# An antibody Fv against a Fic family toxin-antitoxin protein

The surface covered by this antibody was built from helices, a short stretch of strand and a loop, and it mixed hydrophobic side chains with charged and polar ones. It belonged to a protein of a Fic family toxin-antitoxin system from Propionibacteriaceae, possibly a single domain of that protein.

Target sequence: MFDGHEAFPTLAAKAARLAFGVAEAQTFEDGNKRLALESALLFLEISGAVLDMSQDHAAHLIWSVATKDVSLDQLIIEFSSCITISTV

Starting Fv: VH: QVQLVQSGAEVKKPGSSVKVSCKASGGTFRSGSIGWVRQAPGQGLEWVGSVFVTIGKPNYARKFQGRVTITADKSSNIAYMELTSLRFEDTAVYYCARPPRYRFGLRSRLEEEEKNVWGQGTTVTVSS VL: QSALTQPPSASGSPGQSVTISCTGTYNDPGGYGSVSWYQQHAGKVPKLMIFEDSKRPSGVPDRFSGSKSGNTASLTVSGLQAEDEADYYCSSLEPPDGLVVFGGGTKLTVL

The two are predicted to dock like this:
Amino acid sequence: MFDGHEAFPTLAAKAARLAFGVAEAQTFEDGNKRLALESALLFLEISGAVLDMSQDHAAHLIWSVATKDVSLDQLIIEFSSCITISTV
Amino acid sequence: QVQLVQSGAEVKKPGSSVKVSCKASGGTFRSGSIGWVRQAPGQGLEWVGSVFVTIGKPNYARKFQGRVTITADKSSNIAYMELTSLRFEDTAVYYCARPPRYRFGLRSRLEEEEKNVWGQGTTVTVSS
Amino acid sequence: QSALTQPPSASGSPGQSVTISCTGTYNDPGGYGSVSWYQQHAGKVPKLMIFEDSKRPSGVPDRFSGSKSGNTASLTVSGLQAEDEADYYCSSLEPPDGLVVFGGGTKLTVL
Repeated sequence: MFDGHEAFPTLAAKAARLAFGVAEAQTFEDGNKRLALESALLFLEISGAVLDMSQDHAAHLIWSVATKDVSLDQLIIEFSSCITISTV
Repeated sequence: QVQLVQSGAEVKKPGSSVKVSCKASGGTFRSGSIGWVRQAPGQGLEWVGSVFVTIGKPNYARKFQGRVTITADKSSNIAYMELTSLRFEDTAVYYCARPPRYRFGLRSRLEEEEKNVWGQGTTVTVSS
Repeated sequence: QSALTQPPSASGSPGQSVTISCTGTYNDPGGYGSVSWYQQHAGKVPKLMIFEDSKRPSGVPDRFSGSKSGNTASLTVSGLQAEDEADYYCSSLEPPDGLVVFGGGTKLTVL
């Protein structure tokens, strides 16, 4: 999965785009925000990475996406600062 | 290991402003959020707001909307809370806090979480 | 915006268990409205005791436990000790904006 360099920006961008897309979807009730976070976490886990942030931070961030207070570019930046490659 | 060190106590007149600083030492806080919580004498904890440090996006409690500005300077590891149009009821201890950090998996944690860290508090007294 | 409701006080004797409630949390079919609990001794800064409803940070004794059912979270302190005398606050994110709220606090007295 991880190749040793530049993987963080690519993984962070993909996870953020997934979470953003789910959070912006209007096909679900109040569950879209949780689904957005869970989808991103699953993608990162499969890719050998983890999101290194508190639940409050993650929830606030996704809520801010849903209220349009955080843009996709901002979400990518925030995820990039909080991703750690899982080594063991 | 990380400590949050706040600026010293302030005595202010009604109608003025106060700016409290919060510096991370022994580490950084740029990869998360910094929250601000106040406690008036003999009262409970009250959330003022927070800032996503990396993107600089603040979140404010509705009660403080329009009177508070929360910022962070990633290069110096200092966050600020400024409260304007001070009133007597703004007399309180103001804390900055970094939420706990932990690694997510859907089913389990992979590594130990980082502890929630609070600054020592800054007493702001509003008196004439 | 709604507040989290805690009893203003609770008490117990050494060795007993005491449970403090926090009502008004979001009913959570998807994990929304996760609850944290903070301990504050007089004149000290708050300390996180429980996060994500039931998890303990490292260094917090396992006699502190948290649970959540419906819109009510509970902090249980078993094997009560004199040093557990403190104020306890719950906190959670609140709809519709996802902003942080604290409960009014519960003063725990050890008899």

All structures, and all verdicts on whether a mutation helped, hurt or left binding alone, came from computation rather than measurement. Residues are numbered sequentially along each chain, without an antibody numbering scheme. Each round was made from, and compared with, the best design so far, called the parent.

## The binding loops

In round 1, light-chain D97->N/L99->Y left predicted binding about the same, and the parent stayed. These CDR-L3 mutations removed a negative charge and added an aromatic ring. Neither the starting Fv nor the variant had a reliable position on the target, so no contacts could be assigned.

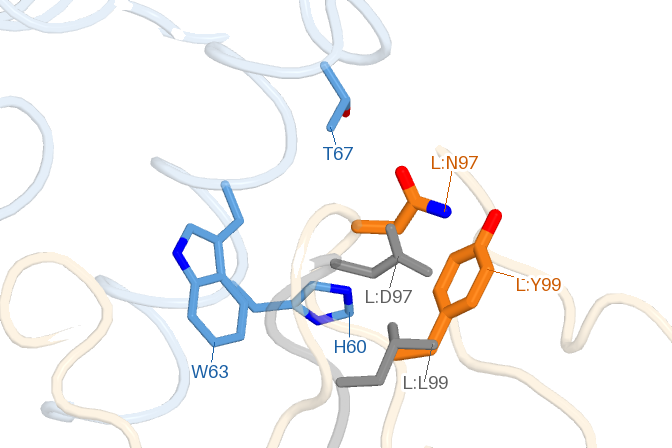
Light-chain D97->N/L99->Y with target H60, W63 and T67; in the close-ups, old side chains are gray, new ones orange and target residues blue. Dashes in these pictures mark polar contacts in a single prediction; a bond that most other predictions lack is treated as absent in the text.

Heavy-chain P100->E/R101->M, in round 2, was about level by the score and was not kept. It removed a proline and a positive charge from CDR-H3 and added an acid, but the binding mode remained uncertain.

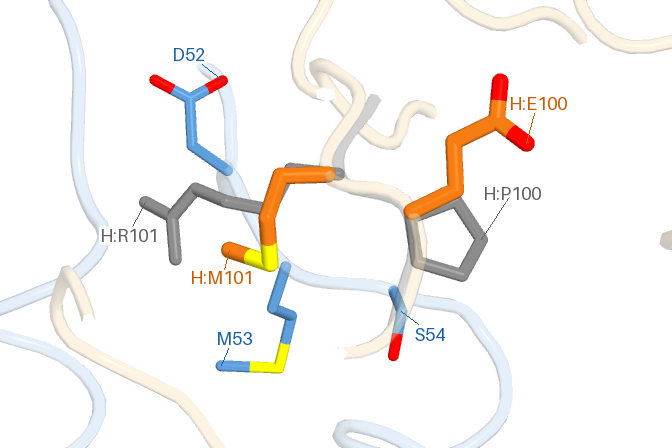
Heavy-chain P100->E/R101->M with target D52, M53 and S54.

Round 3, heavy-chain S31->T/T54->Q, underperformed in silico and was dropped. It enlarged polar side chains in CDR-H1 and CDR-H2. With no dependable model of the complex, the cause was unclear.

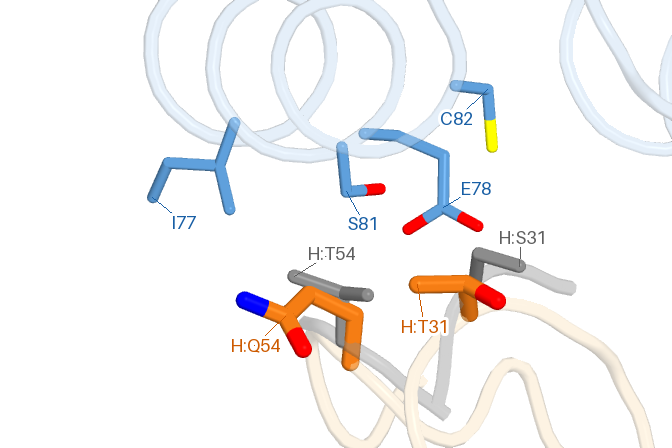
Heavy-chain S31->T/T54->Q with target I77, E78, S81 and C82.

Heavy-chain T54->Y with light-chain D97->V, in round 4, was predicted to weaken binding and was discarded. Both replacements tried for heavy-chain T54 were larger than threonine, but each had a companion mutation and no trustworthy contacts, so crowding was only a guess.

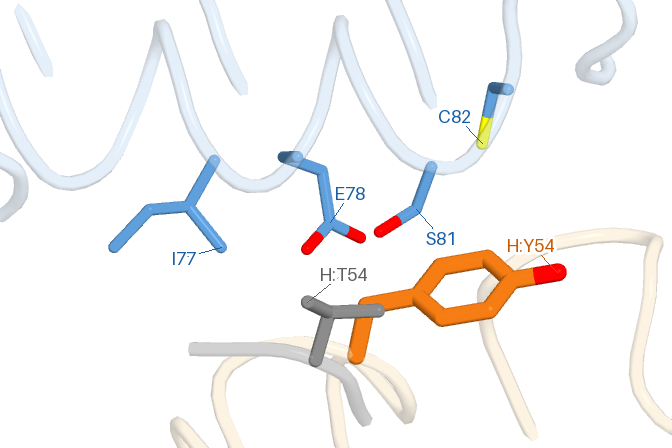
Heavy-chain T54->Y with target I77, E78, S81 and C82.

Round 5 paired heavy-chain L106->H with light-chain E52->S and made no real difference in silico. A more polar CDR-H3 and a less acidic CDR-L2 still left the Fv without a settled position, and the parent stood.

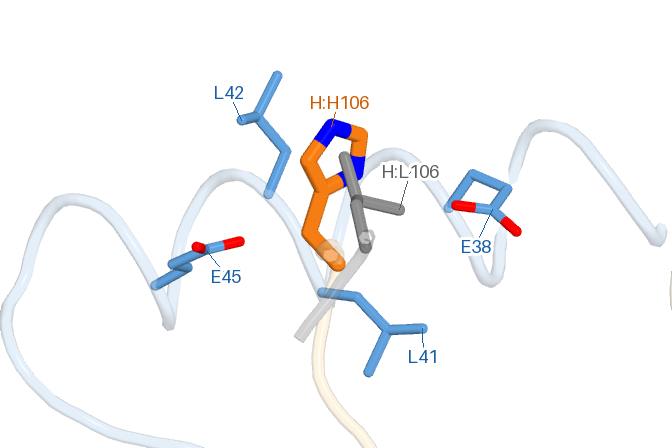
Heavy-chain L106->H with target E38, L41, L42 and E45.

## The helical face around target K33 and A59

In round 6, heavy-chain R109->Y with light-chain Y32->W was predicted to strengthen binding, and the variant became the parent. A defined complex now emerged. Light-chain W32, in CDR-L1, lay against target K33, R34, L37 and A59, bridging two helices. A broad indole ring suits such a patch, since it can cover both small hydrophobic residues and the aliphatic stems of lysine and arginine.

Heavy-chain Y109 made no lasting contact. The tryptophan was thus the likelier contributor, although the tyrosine might have helped shape CDR-H3.

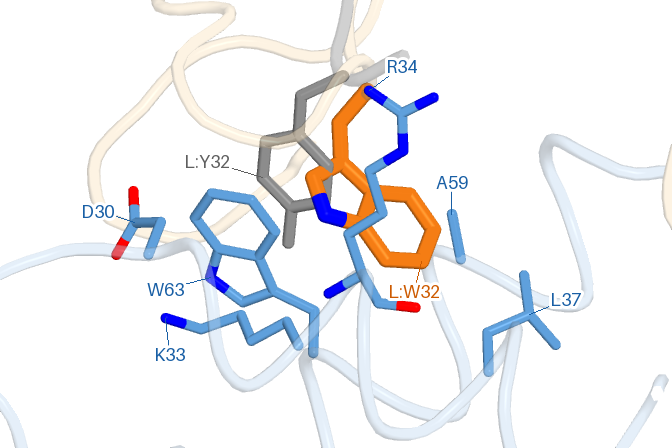
Light-chain Y32->W with target D30, K33, R34, L37, A59 and W63.

## CDR-H3 and the target strand

Heavy-chain S108->G/E113->K, in round 7, was superior by the score and was carried forward. Heavy-chain E113 had sat close to target D52, acid beside acid. The lysine only grazed D52, which suggested relief of repulsion more than a strong new attraction. At heavy-chain 108, serine had made no steady contact, and glycine just brushed target Q55.

Heavy-chain Y102 also gained packing on target S54 and a hydrogen bond to the Q55 backbone, while heavy-chain K57 and L106 lost hydrogen bonds to target D69 and E45, respectively.

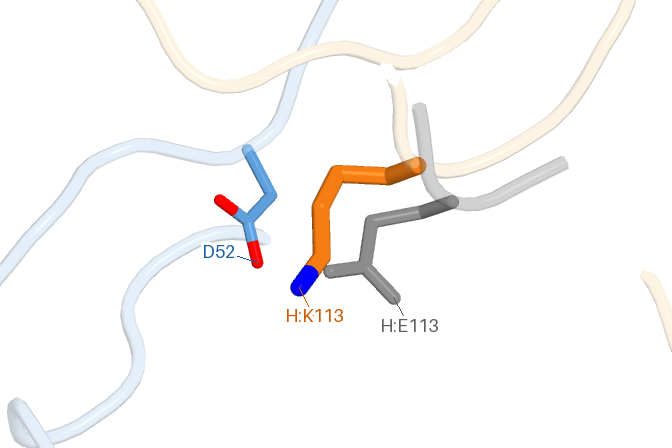
Heavy-chain E113->K with target D52.

Round 8, heavy-chain Y102->F/L106->D, was predicted to weaken binding and was set aside. Phenylalanine kept the main-chain hydrogen bond with target M53 but lost the tyrosine's packing on S54 and Q55 and its bond to the Q55 backbone, as might follow from removing the hydroxyl. Heavy-chain L106 had rested on target E38, whereas aspartate, shorter and of the same charge as E38, found no partner. Either mutation could have been responsible.

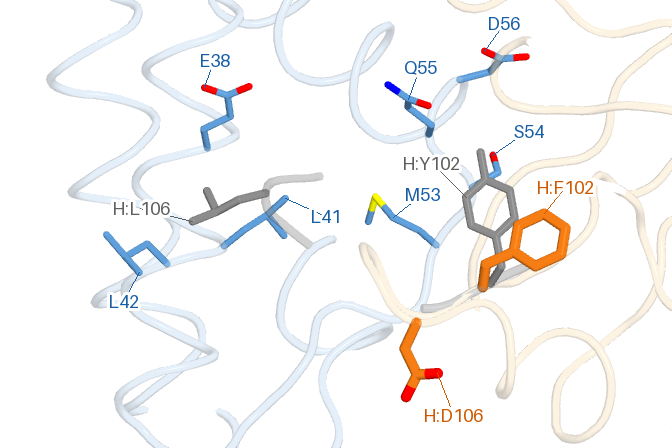
Heavy-chain Y102->F/L106->D with target E38, L41, M53, S54 and Q55.

## The target's D69–V70 loop and its neighbours

Heavy-chain K57->T/F104->M outperformed the parent in silico in round 9 and replaced it. In CDR-H2, lysine had packed only on target D69. The compact threonine also reached V70 and hydrogen-bonded to Q74, its methyl and hydroxyl suiting a partly polar site. Heavy-chain I55 gained target V70 and heavy-chain N59 bonded to target S64, although heavy-chain T54 let go of target S81.

In CDR-H3, methionine kept the phenylalanine's contacts with target L37, L41 and Q55, gave up packing on L51, M53, S54 and A58, and formed a backbone-to-backbone hydrogen bond with L51. A slimmer side chain may have let the loop lie closer to the strand.

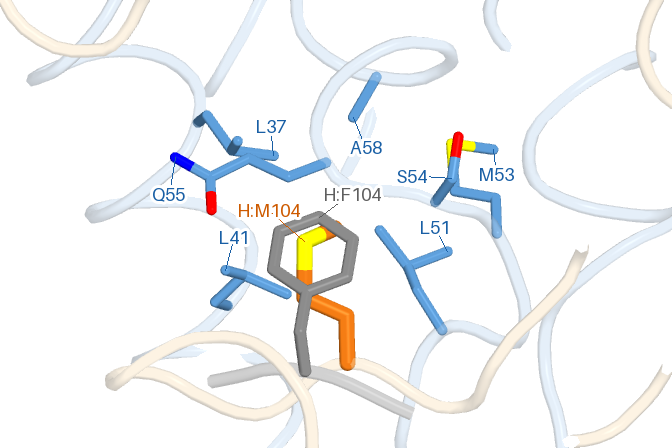
Heavy-chain F104->M with target L37, L41, L51, M53, Q55 and A58.

In round 10, heavy-chain I55->Y with light-chain G31->Y was far inferior by the score and was rejected. The isoleucine had nestled against target V70, Q74 and I77, and the glycine had lain just within reach of target R34. With both tyrosines present, the complex could no longer be modelled with confidence. One or both sites probably lacked room for a ring.

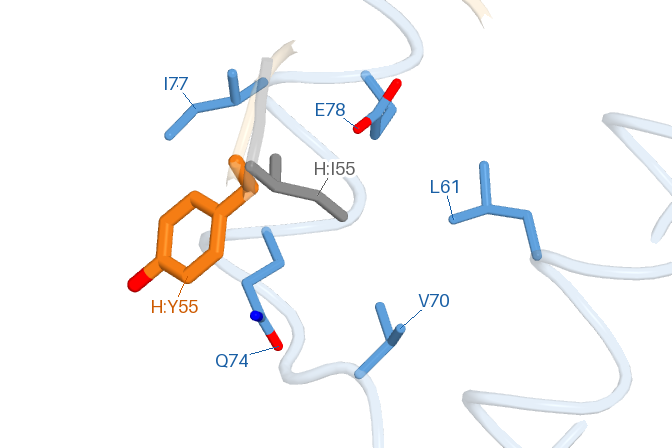
Heavy-chain I55->Y with target L61, V70, Q74, I77 and E78.

## The strand edge and the target histidines

Round 11 introduced heavy-chain S33->E/R103->Y, which was predicted to strengthen binding and was retained. In CDR-H1, serine had made no steady contact, whereas the longer glutamate packed on target H57 and H60 and hydrogen-bonded to H60. A carboxylate is a natural acceptor for a histidine NH.

Heavy-chain Y103 kept the arginine's packing on target V50 and D52 and extended it to T84, at the cost of a salt bridge to D52. That residue still had polar company, as heavy-chain R101 gained a hydrogen bond to its backbone.

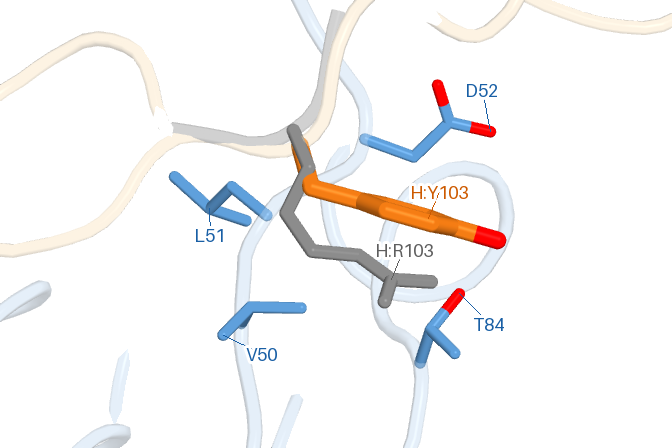
Heavy-chain R103->Y with target V50, L51, D52 and T84.

Heavy-chain M104->V/G105->W, in round 12, underperformed in silico and went no further. Valine kept target L41 and the backbone bond with L51 but no longer reached S54 or Q55. Tryptophan added packing on target E45 and V50, where glycine had merely skimmed L41. Yet heavy-chain R101 lost its bond to the target D52 backbone, and light-chain W32 and L93 lost contacts with target Q55 and D56, hinting that the whole Fv had shifted.

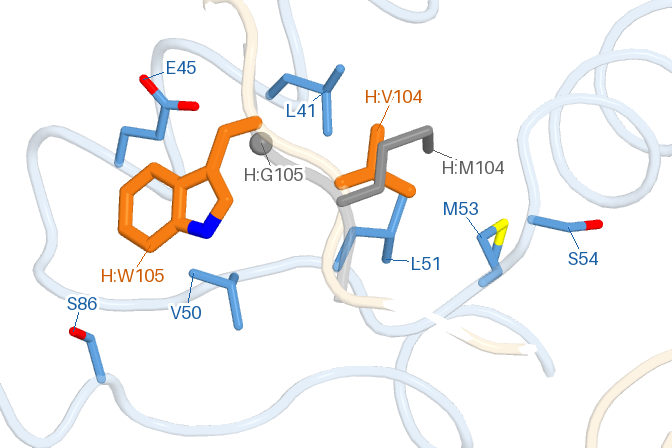
Heavy-chain M104->V/G105->W with target L41, E45, V50, L51 and S54.

In round 13, heavy-chain M104->L with light-chain L93->F was superior by the score and became the parent. Leucine preserved packing on target L41 and Q55 and the L51 backbone bond, exchanging S54 for the hydrophobic M53.

In CDR-L3, L93 had touched target D56 and H60, while phenylalanine covered A59, H60 and W63, a more aromatic setting that suits a ring. Light-chain P95 also settled on target W63, and light-chain L99 packed on target H60 and bonded to it through its own backbone. The predicted gain came despite the loss of a salt bridge between heavy-chain K113 and target D52.

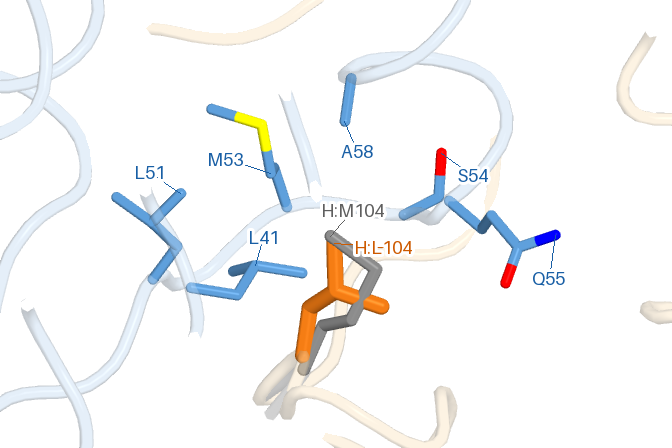
Heavy-chain M104->L with target L41, L51, M53, S54 and Q55.

Round 14, heavy-chain S31->D with light-chain L99->Y, left predicted binding essentially unchanged and was not adopted. Aspartate, like serine, only skirted target S81 and C82. Tyrosine reproduced the leucine's contacts with target H60 and W63 and added a hydrogen bond to S64, perhaps worth little because water competes for such partners.

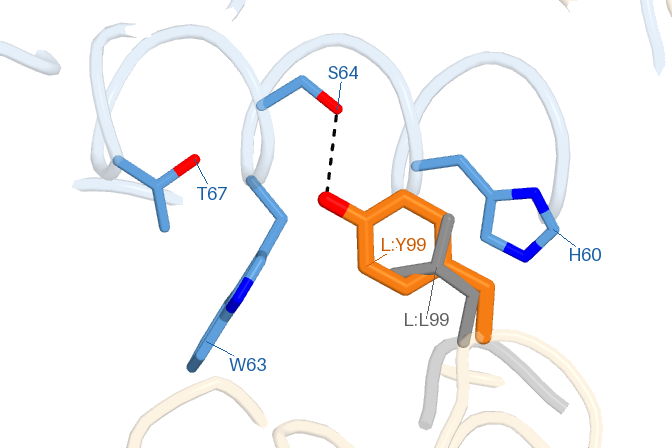
Light-chain L99->Y with target H60, W63, S64 and T67.

Heavy-chain R101->E/Y103->R, in round 15, performed about as well as the parent in silico and did not displace it. Heavy-chain R101 had held target D52 by a salt bridge and a bond to its backbone. Glutamate turned instead to target H57 and the S54 backbone, while heavy-chain R103 took over the salt bridge, kept target V50 and lost T84. The positive charge could apparently be supplied from either position.

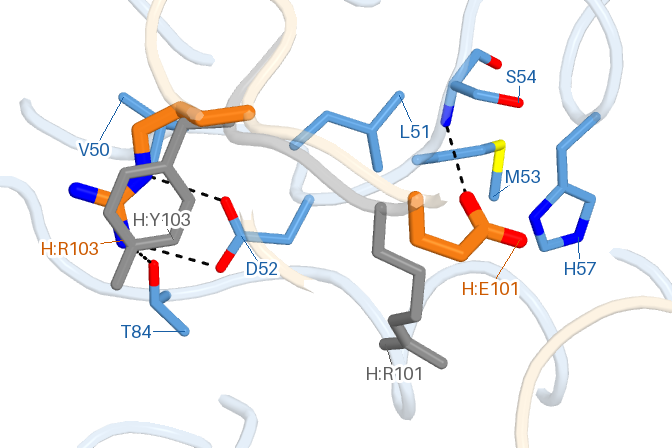
Heavy-chain R101->E/Y103->R with target V50, D52, S54, H57 and T84.

## The helix bearing target H60 and W63, and its flanks

Light-chain W32->Y/L99->V, in round 16, was predicted to weaken binding and was dropped. Tyrosine retained target K33, R34 and A59 and picked up W63, but lost the tryptophan's hydrophobic contacts with L37 and I62. Valine lost all the leucine's contacts with target H60 and W63. Both smaller side chains seemed to fall short, although their effects could not be separated.

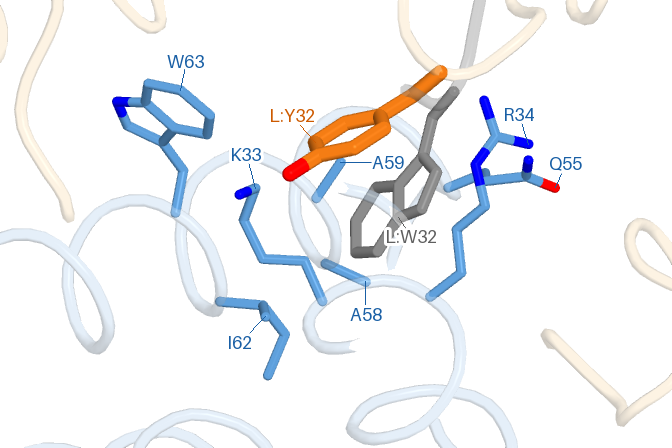
Light-chain W32->Y with target K33, R34, A59, I62 and W63.

In round 17, heavy-chain Y102->V with light-chain P95->F was inferior by the score, so the parent remained. Valine kept the main-chain bond with target M53 and packing on S54 but, like phenylalanine earlier, lost the bond to the Q55 backbone. Light-chain F95 touched only target W63, as proline had, while light-chain L99 lost its bond to target H60. Restoring the salt bridge from heavy-chain K113 to target D52 did not compensate.

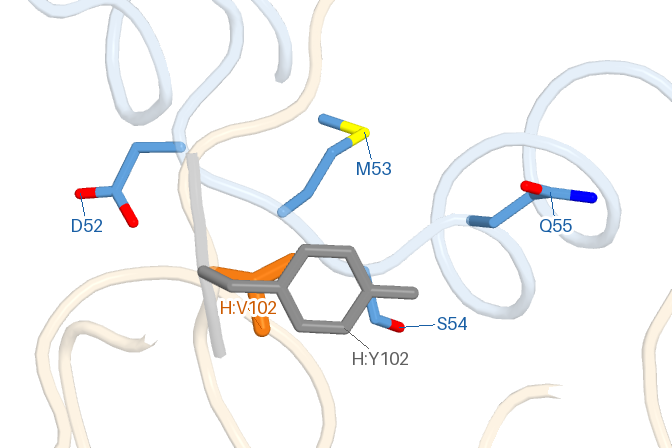
Heavy-chain Y102->V with target D52, M53, S54 and Q55.

Heavy-chain F52->L/N59->Y underperformed in silico in round 18 and was not kept. The CDR-H2 phenylalanine had spanned target H57, H60, L61 and E78, whereas leucine reached only H57. Tyrosine preserved the asparagine's hydrogen bond to target S64 and added packing on H60, but heavy-chain E33 lost its packing on that histidine. The missing phenylalanine ring was a plausible, though unisolated, cause.

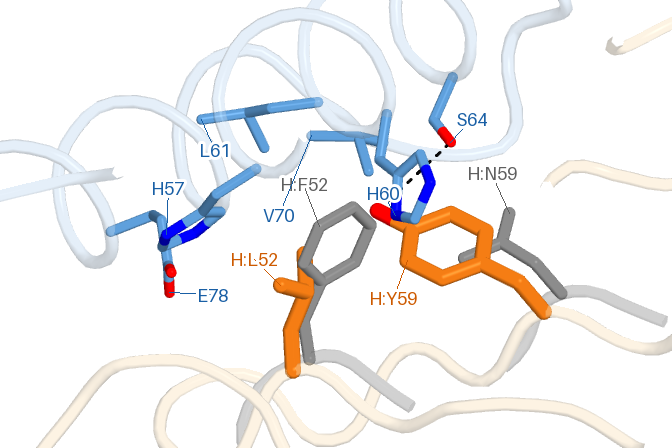
Heavy-chain F52->L/N59->Y with target H57, H60, L61, S64 and E78.

## The interface as a whole

The best design was that of round 13, far superior to the start by the score and with a confidently modelled interface. It carried heavy-chain S33->E/K57->T/R103->Y/F104->L/S108->G/R109->Y/E113->K and light-chain Y32->W/L93->F.

Final Fv: VH: QVQLVQSGAEVKKPGSSVKVSCKASGGTFRSGEIGWVRQAPGQGLEWVGSVFVTIGTPNYARKFQGRVTITADKSSNIAYMELTSLRFEDTAVYYCARPPRYYLGLRGYLEEKEKNVWGQGTTVTVSS VL: QSALTQPPSASGSPGQSVTISCTGTYNDPGGWGSVSWYQQHAGKVPKLMIFEDSKRPSGVPDRFSGSKSGNTASLTVSGLQAEDEADYYCSSFEPPDGLVVFGGGTKLTVL

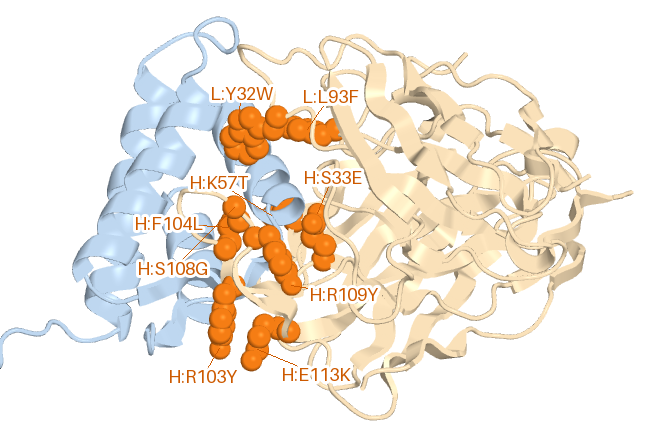
The final complex, with the target pale blue, the binder pale orange and side chains that differ from the start as orange spheres.

Because mutations came in pairs, preferences at single positions remained inferences. On the helices, the predictions favored broad rings: light-chain W32 over target K33, R34, L37, A59 and I62, and light-chain F93 and heavy-chain F52 around target H60. That histidine also suited an acceptor at heavy-chain 33 and leucine or tyrosine at light-chain 99. Near target V70, they favored compact, branched heavy-chain I55 and T57.

Along the strand, they favored main-chain hydrogen bonds from heavy-chain 102 and 104 to target M53 and L51, with tyrosine at 102 and a medium-sized hydrophobe such as leucine at 104. Target D52 was best met by an arginine at heavy-chain 101 or 103.

The predictions argued against acids at heavy-chain 106 and 113, bulky rings at heavy-chain 55 and 105 or light-chain 31, and smaller side chains at heavy-chain 52 and 102 or light-chain 32 and 99.